Side-chain swaps in a nanobody against a Mesorhizobium Rap1a domain protein

The starting design was a 122-residue nanobody, modelled with all three of its CDR loops against a largely helical face of a Rap1a immunity protein domain-containing protein from Mesorhizobium. The structures and binding effects described here are model predictions, and experiments might show something different.

Target sequence: MKSFLISLLISTSFATGVHADTDMGRIKFTVAMLADVPILGDTCSVPAEKKAAASAMLYGIIEVHPDFAYIIDEVQAERLARPLTQKQETTYCPVLIRFLDSVLH

Starting nanobody: QVQLVESGGGLVQPGGSLRLSCAASGFTFRYNIMGWYRQAPGKQRELVARFLPGFFTDYADSVKGRFTISGDNAKNTVYLQMNSLKPEDTAVYYCNAKVYNPSSPRTFDDYWGQGTQVTVSS

Here is the predicted structure of the unmutated complex.
Amino acid sequence: MKSFLISLLISTSFATGVHADTDMGRIKFTVAMLADVPILGDTCSVPAEKKAAASAMLYGIIEVHPDFAYIIDEVQAERLARPLTQKQETTYCPVLIRFLDSVLH
Amino acid sequence: QVQLVESGGGLVQPGGSLRLSCAASGFTFRYNIMGWYRQAPGKQRELVARFLPGFFTDYADSVKGRFTISGDNAKNTVYLQMNSLKPEDTAVYYCNAKVYNPSSPRTFDDYWGQGTQVTVSS
Repeated sequence: MKSFLISLLISTSFATGVHADTDMGRIKFTVAMLADVPILGDTCSVPAEKKAAASAMLYGIIEVHPDFAYIIDEVQAERLARPLTQKQETTYCPVLIRFLDSVLH
Repeated sequence: QVQLVESGGGLVQPGGSLRLSCAASGFTFRYNIMGWYRQAPGKQRELVARFLPGFFTDYADSVKGRFTISGDNAKNTVYLQMNSLKPEDTAVYYCNAKVYNPSSPRTFDDYWGQGTQVTVSS
């Protein structure tokens, strides 16, 4: 494990008293949402350019946080084991699209 | 076509400051790992700073606290603010982009700028 990663974790903690303890949670949540894009991107009508950008961001995060790669596996295994119903897709797809608009813009 | 164009290098006295710019075209920098490397004469190219905006930032130990990598999304441009410069910082500085290759999952193509000379001397 390289010392640069420890510096990243420390550097986010001193800016304000609120941010440090949620930054890893935010990053893990981001990985989880981006991991849905290969499974549900076409179902949710995500444009090809945004699917490509989502993949770039996802694998860029994993390059630095390889210990988060298990989240991709868990999300995708869950989607395979329990596919969303059409009604569930109607509820979820707007959430995925809004999330992608937020993090890719 | 991916292009990276560095600017902002020059001659500066010890203790001085410079800001390097790397204008990116042909891709969107904020989704990709961007970095600054440097190469002094007779030495191997070494990492100075890299980041994936919003997610992580790495610095070489020798520049921590003095250098800051940042980006301007509207200009698709990455910066290196270099403060408290030392003669040891003298090098050609290169912008690097690891651009995700959508045709091959988890594969990145490396792109490099032409370099900009930074000289720290009395």

Residues are numbered sequentially along each chain, not by an antibody scheme. In CDR1, the binder's R30 and Y31 hydrogen-bonded to the backbone of target L104, while I33 lay against target G60 and E63. CDR2 set L52, F55 and F56 on a mostly hydrophobic stretch that included the target's M57, I61 and V64. In CDR3, Y100, R106 and F108 gathered around target Y59. Each variant was made from, and compared with, the best design up to that point, called the reference.

With Y59F adopted, the binder was predicted to bind the target about as before. The binder's own Y59, in CDR2, had no lasting contact with the target, and neither did phenylalanine, so the hydroxyl probably had little to contribute. The reference kept its tyrosine.

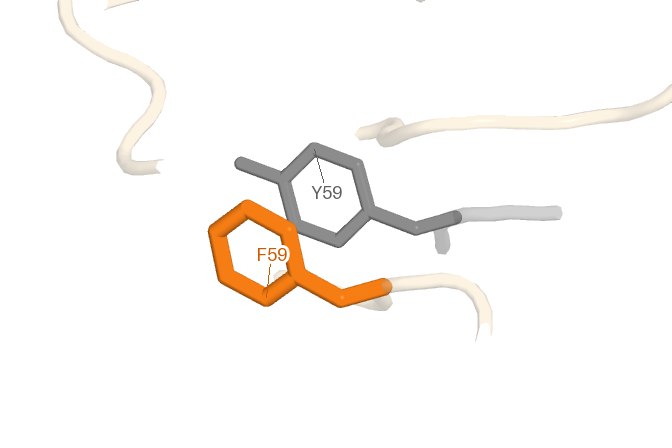
The binder's Y59F, with no target residue near enough to draw; close-ups show the old side chain in gray, the new in orange and target residues in blue. In every panel, a dashed line is a polar contact in that particular model; the text counts only contacts that most of the models share.

Y31T made the binder a worse one in the prediction. The CDR1 tyrosine had rested against target A53, M57 and L104, whereas the threonine variant could not be placed reliably. A short, polar side chain may cover too little of that greasy patch. The swap was dropped.

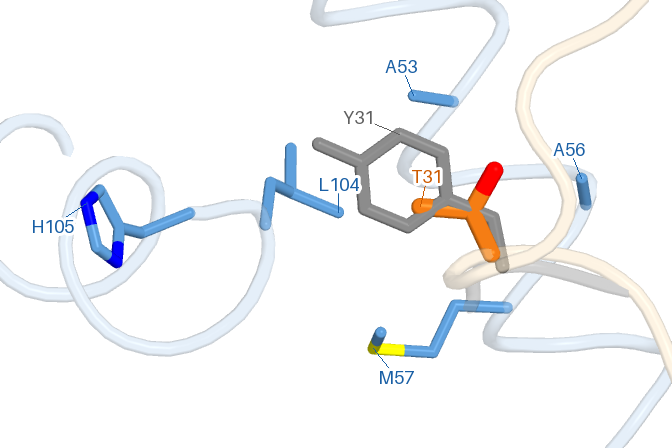
Y31T beside target A53, A56, M57, L104 and H105.

The next variant combined R30K and Y100F, and its computed binding was weaker than the reference's. R30 had engaged target L104 and H105, and Y100 had lain across target S55, A56 and Y59. Both swaps look conservative, though each trims hydrogen-bonding capacity. With no dependable model of the complex, the loss could not be assigned to either, and neither was kept.

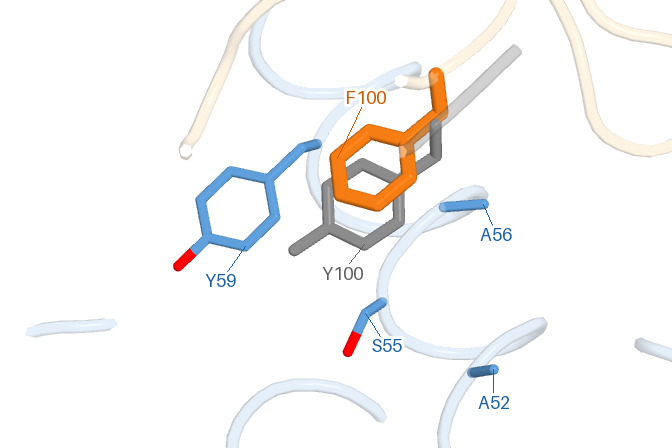
Y100F near target A52, S55, A56 and Y59.

The F55I form was predicted to grip the target more tightly. In CDR2, phenylalanine had touched target T30, M57 and I61; isoleucine kept M57 and I61 and reached V103 instead of T30. Nearby, the binder's L52 moved from target I61 to M57, F56 picked up I61, and G54 lost a backbone hydrogen bond to target R26. The compact, branched side chain seemed to fit this hydrophobic hollow better than a flat ring. This variant became the reference.

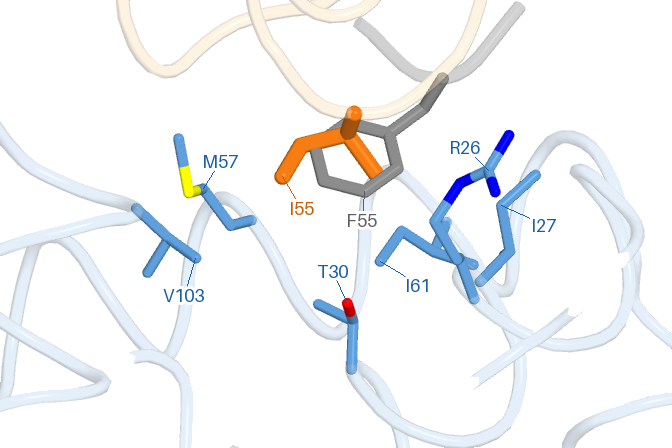
F55I among target R26, I27, T30, M57, I61 and V103.

Modelling suggested that, with R30Y and I55N, the binder lost affinity. The tyrosine preserved the hydrogen bond that R30 now made to the backbone of target V103, and also leaned on L104 and H105. Asparagine, however, gave up isoleucine's hydrophobic contacts and only grazed target R26. That makes position 55 the likelier culprit, although the swaps were not separated. Both were discarded.

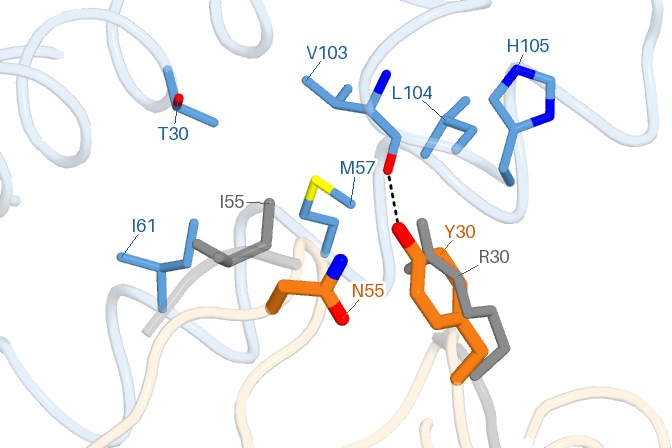
R30Y and I55N with target T30, M57, I61, V103, L104 and H105.

Once F108N was introduced, the binder was expected to bind far more tightly. The CDR3 phenylalanine had simply lain against target Y59, G60 and E63. Asparagine hydrogen-bonded to the backbone of Y59 and to E63, while the binder's I33, L52 and K98 gained contacts with target V64, I61 and E63, respectively. A small amide plausibly satisfied polar groups that the ring could only cover, and let its neighbors settle in. F108N joined F55I in the reference.

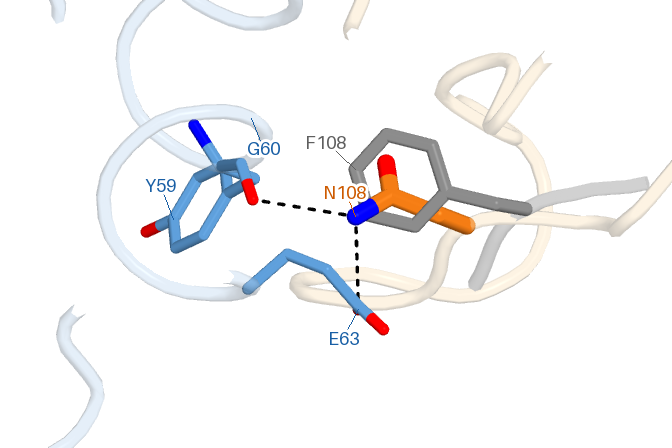
F108N next to target Y59, G60 and E63.

Y31I together with R106N left predicted binding about the same. Isoleucine touched target M57 and L104 but lacked the tyrosine's contact with A53 and its hydrogen bond to L104. In CDR3, asparagine stayed against target Y59 and traded arginine's salt bridge with D73 for a hydrogen bond to S55. The binder's D58 also found target H65. Gains and losses may have cancelled, and the reference stood.

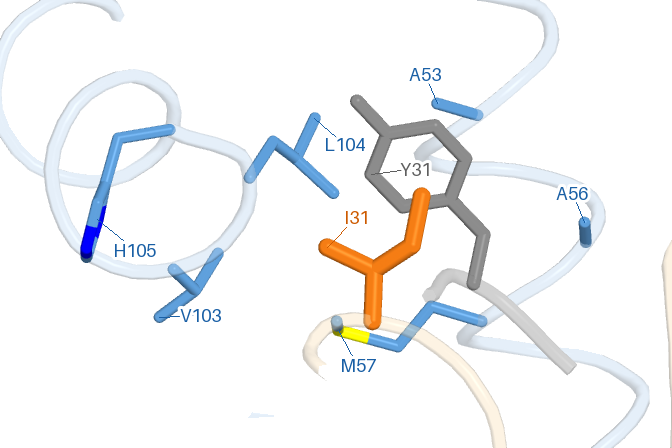
Y31I with target A53, A56, M57, V103, L104 and H105.

A variant carrying Y31L and N108V was computed to bind more weakly than the reference. Leucine held on to target L104 alone, and valine touched target E63 but made neither of asparagine's hydrogen bonds. Losing those bonds would be a natural explanation, but the thinner contact at position 31 could also have mattered. Neither swap went forward.

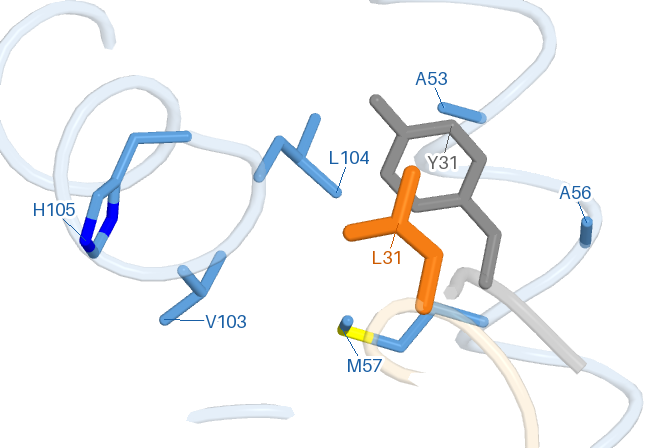
Y31L alongside target A53, A56, M57, V103, L104 and H105.

The R30S form held the target less tightly in the model. Arginine had reached the backbone of target V103, while serine merely brushed M57, and the distant salt bridge between the binder's R106 and target D73 disappeared too. Serine was presumably too short to tether CDR1 to the end of the target chain, and R30 stayed.

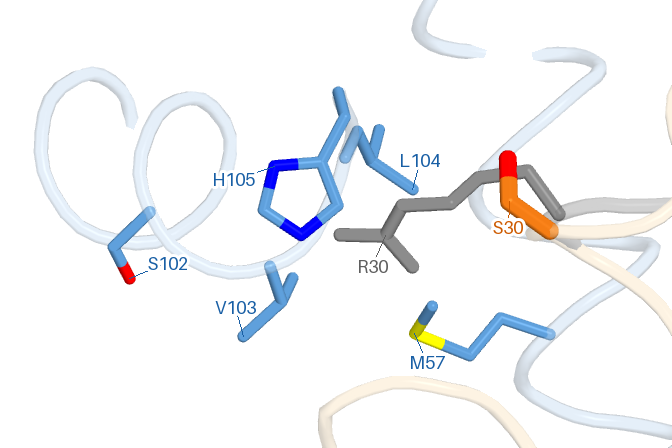
R30S near target M57, S102, V103, L104 and H105.

Upon I55L, the binder lost a great deal of predicted affinity. Leucine kept target I61, touched T30 and made a backbone hydrogen bond to R26, but let go of M57 and V103. Since the two side chains are isomers, the position of the branch may matter here, although the contacts do not fully explain so large a drop. Isoleucine was retained.

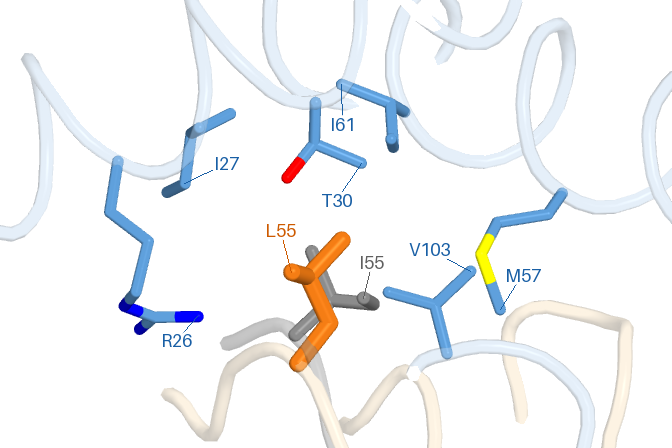
I55L among target R26, I27, T30, M57, I61 and V103.

With I33Q and F56Y in place, the binder was predicted to bind far more loosely. I33 had sat against target G60 and V64, which glutamine only skimmed. F56 had contacted target I27, I61 and V64; tyrosine kept V64 and hydrogen-bonded to the backbone of G60. The binder's K98 gained a salt bridge with target E63, but N108 lost its bond there. Both swaps brought polar groups to a nonpolar surface, so either could have been responsible, and both were set aside.

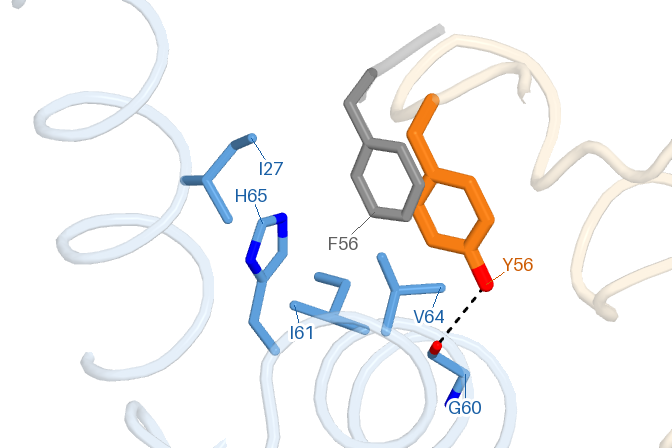
F56Y with target I27, G60, I61, V64 and H65.

I55A made the modelled binding much worse. Alanine kept no persistent hold on the target, and the binder's L52 also came away from target M57, G60 and I61. A lone methyl group probably left the hollow unfilled and the neighboring leucine unsupported. The reference was unchanged.

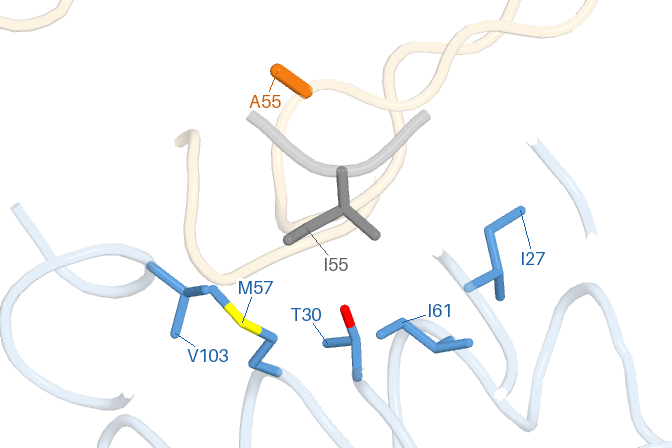
I55A facing target I27, T30, M57, I61 and V103.

Y31F paired with I33V was computed to bind more strongly than the reference. Phenylalanine kept the ring's contacts with target A53 and L104, and the hydrogen bond to L104 gave way to one between the backbones of F31 and target M57. Valine touched target G60 and V64 just as isoleucine had. Slightly smaller side chains may have let CDR1 sit closer, but neither swap can take the credit alone. Both entered the reference.

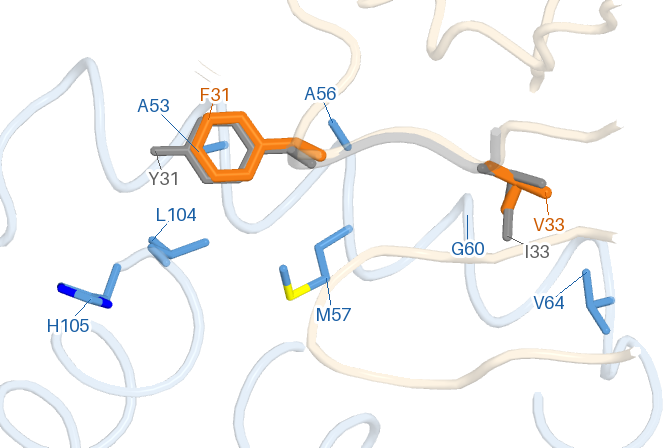
Y31F and I33V with target A53, A56, M57, G60, V64, L104 and H105.

The L52F form was expected to grip the target far less tightly. This CDR2 leucine had nestled against target M57, G60 and I61, and with phenylalanine the model settled on no clear binding arrangement. Glycine lets a partner come very close to a helix, and a rigid ring may have been too bulky for that space. Leucine stayed.

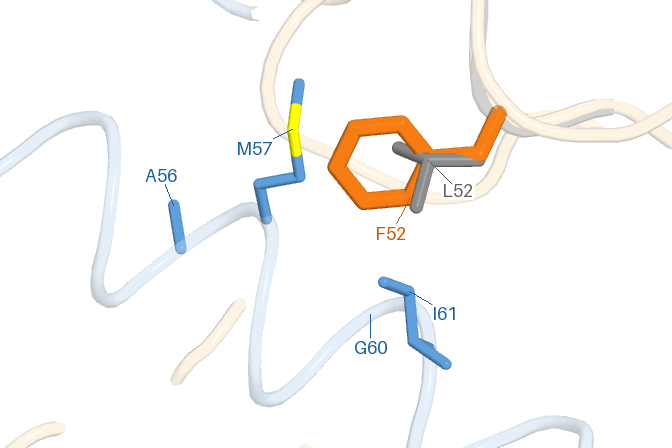
L52F, laid onto the earlier design's pose, with target A56, M57, G60 and I61.

Modelling suggested that L52R cost the binder much of its affinity. Leucine's contacts were again given up with no trustworthy placement to replace them. Arginine would bring both extra length and a charge to a snug, nonpolar spot, and it was not kept.

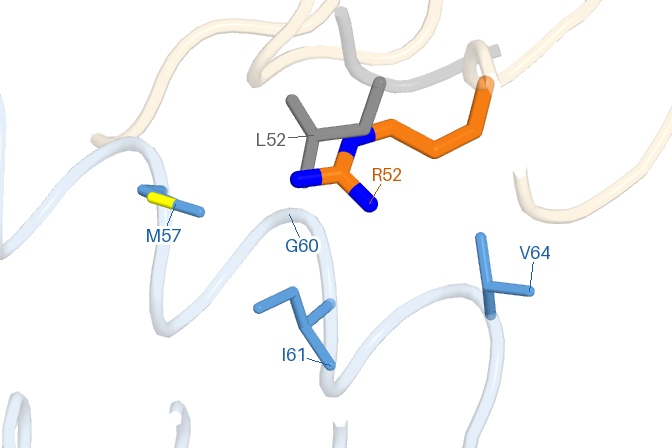
L52R near target M57, G60, I61 and V64.

Once R50L was made, predicted binding became far looser. The CDR2 arginine had rested against target V64, and the leucine variant's position on the target was uncertain. That modest contact does not explain the size of the loss; R50 might also support the binder's own loops. It remained in the reference.

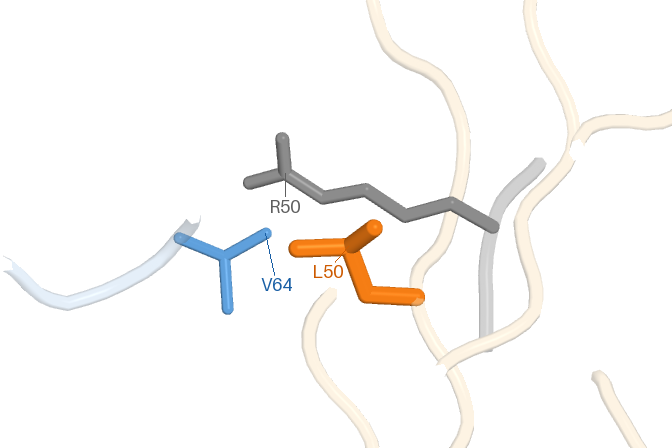
R50L beside target V64.

R30D left the binder much worse off in the prediction. Arginine had hydrogen-bonded to the backbone of target V103 and H105, while the aspartate variant yielded no convincing complex. Aspartate is short, cannot ordinarily donate hydrogen bonds to carbonyls, and may be repelled by the target's C-terminal carboxylate. It was not adopted.

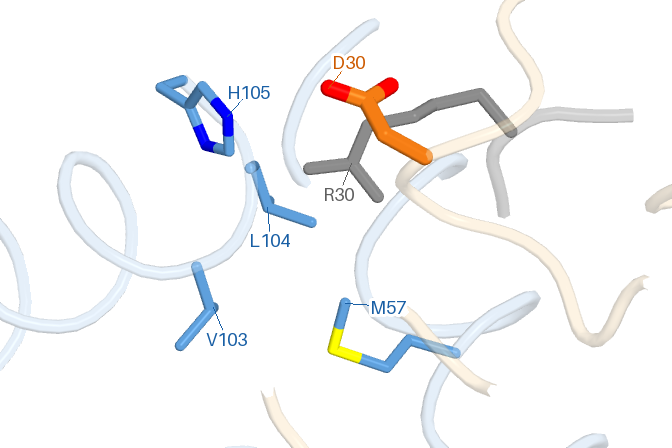
R30D with target M57, V103, L104 and H105.

The best design overall carried Y31F, I33V, F55I and F108N. It was predicted to bind far better than the starting nanobody, with a confidently modelled interface.

Final nanobody: QVQLVESGGGLVQPGGSLRLSCAASGFTFRFNVMGWYRQAPGKQRELVARFLPGIFTDYADSVKGRFTISGDNAKNTVYLQMNSLKPEDTAVYYCNAKVYNPSSPRTNDDYWGQGTQVTVSS

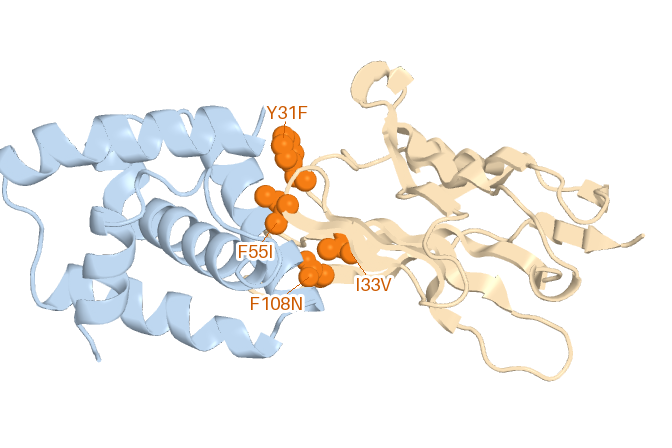
The final complex, with the target in pale blue, the binder in pale orange and the side chains that differ from the start as orange spheres.

For this target, the predictions favor a closely fitted hydrophobic center over its M57, G60, I61, V64 and V103. On the binder, that means leucine at 52 and isoleucine at 55, flanked by phenylalanine at 56 and, as a pair, phenylalanine at 31 and valine at 33. Around the edge they favor polar anchors: a long hydrogen-bond donor, R30, for the target's C-terminal backbone, and a small amide, N108, for its Y59 backbone and E63. R50 appears worth keeping, while Y100 and R106 cover target Y59, though neither was changed alone. The predictions argue against short or acidic residues at 30, threonine at 31, bulk or charge at 52, and leucine at 50. At 55, they disfavor both shrinking the side chain and moving its branch.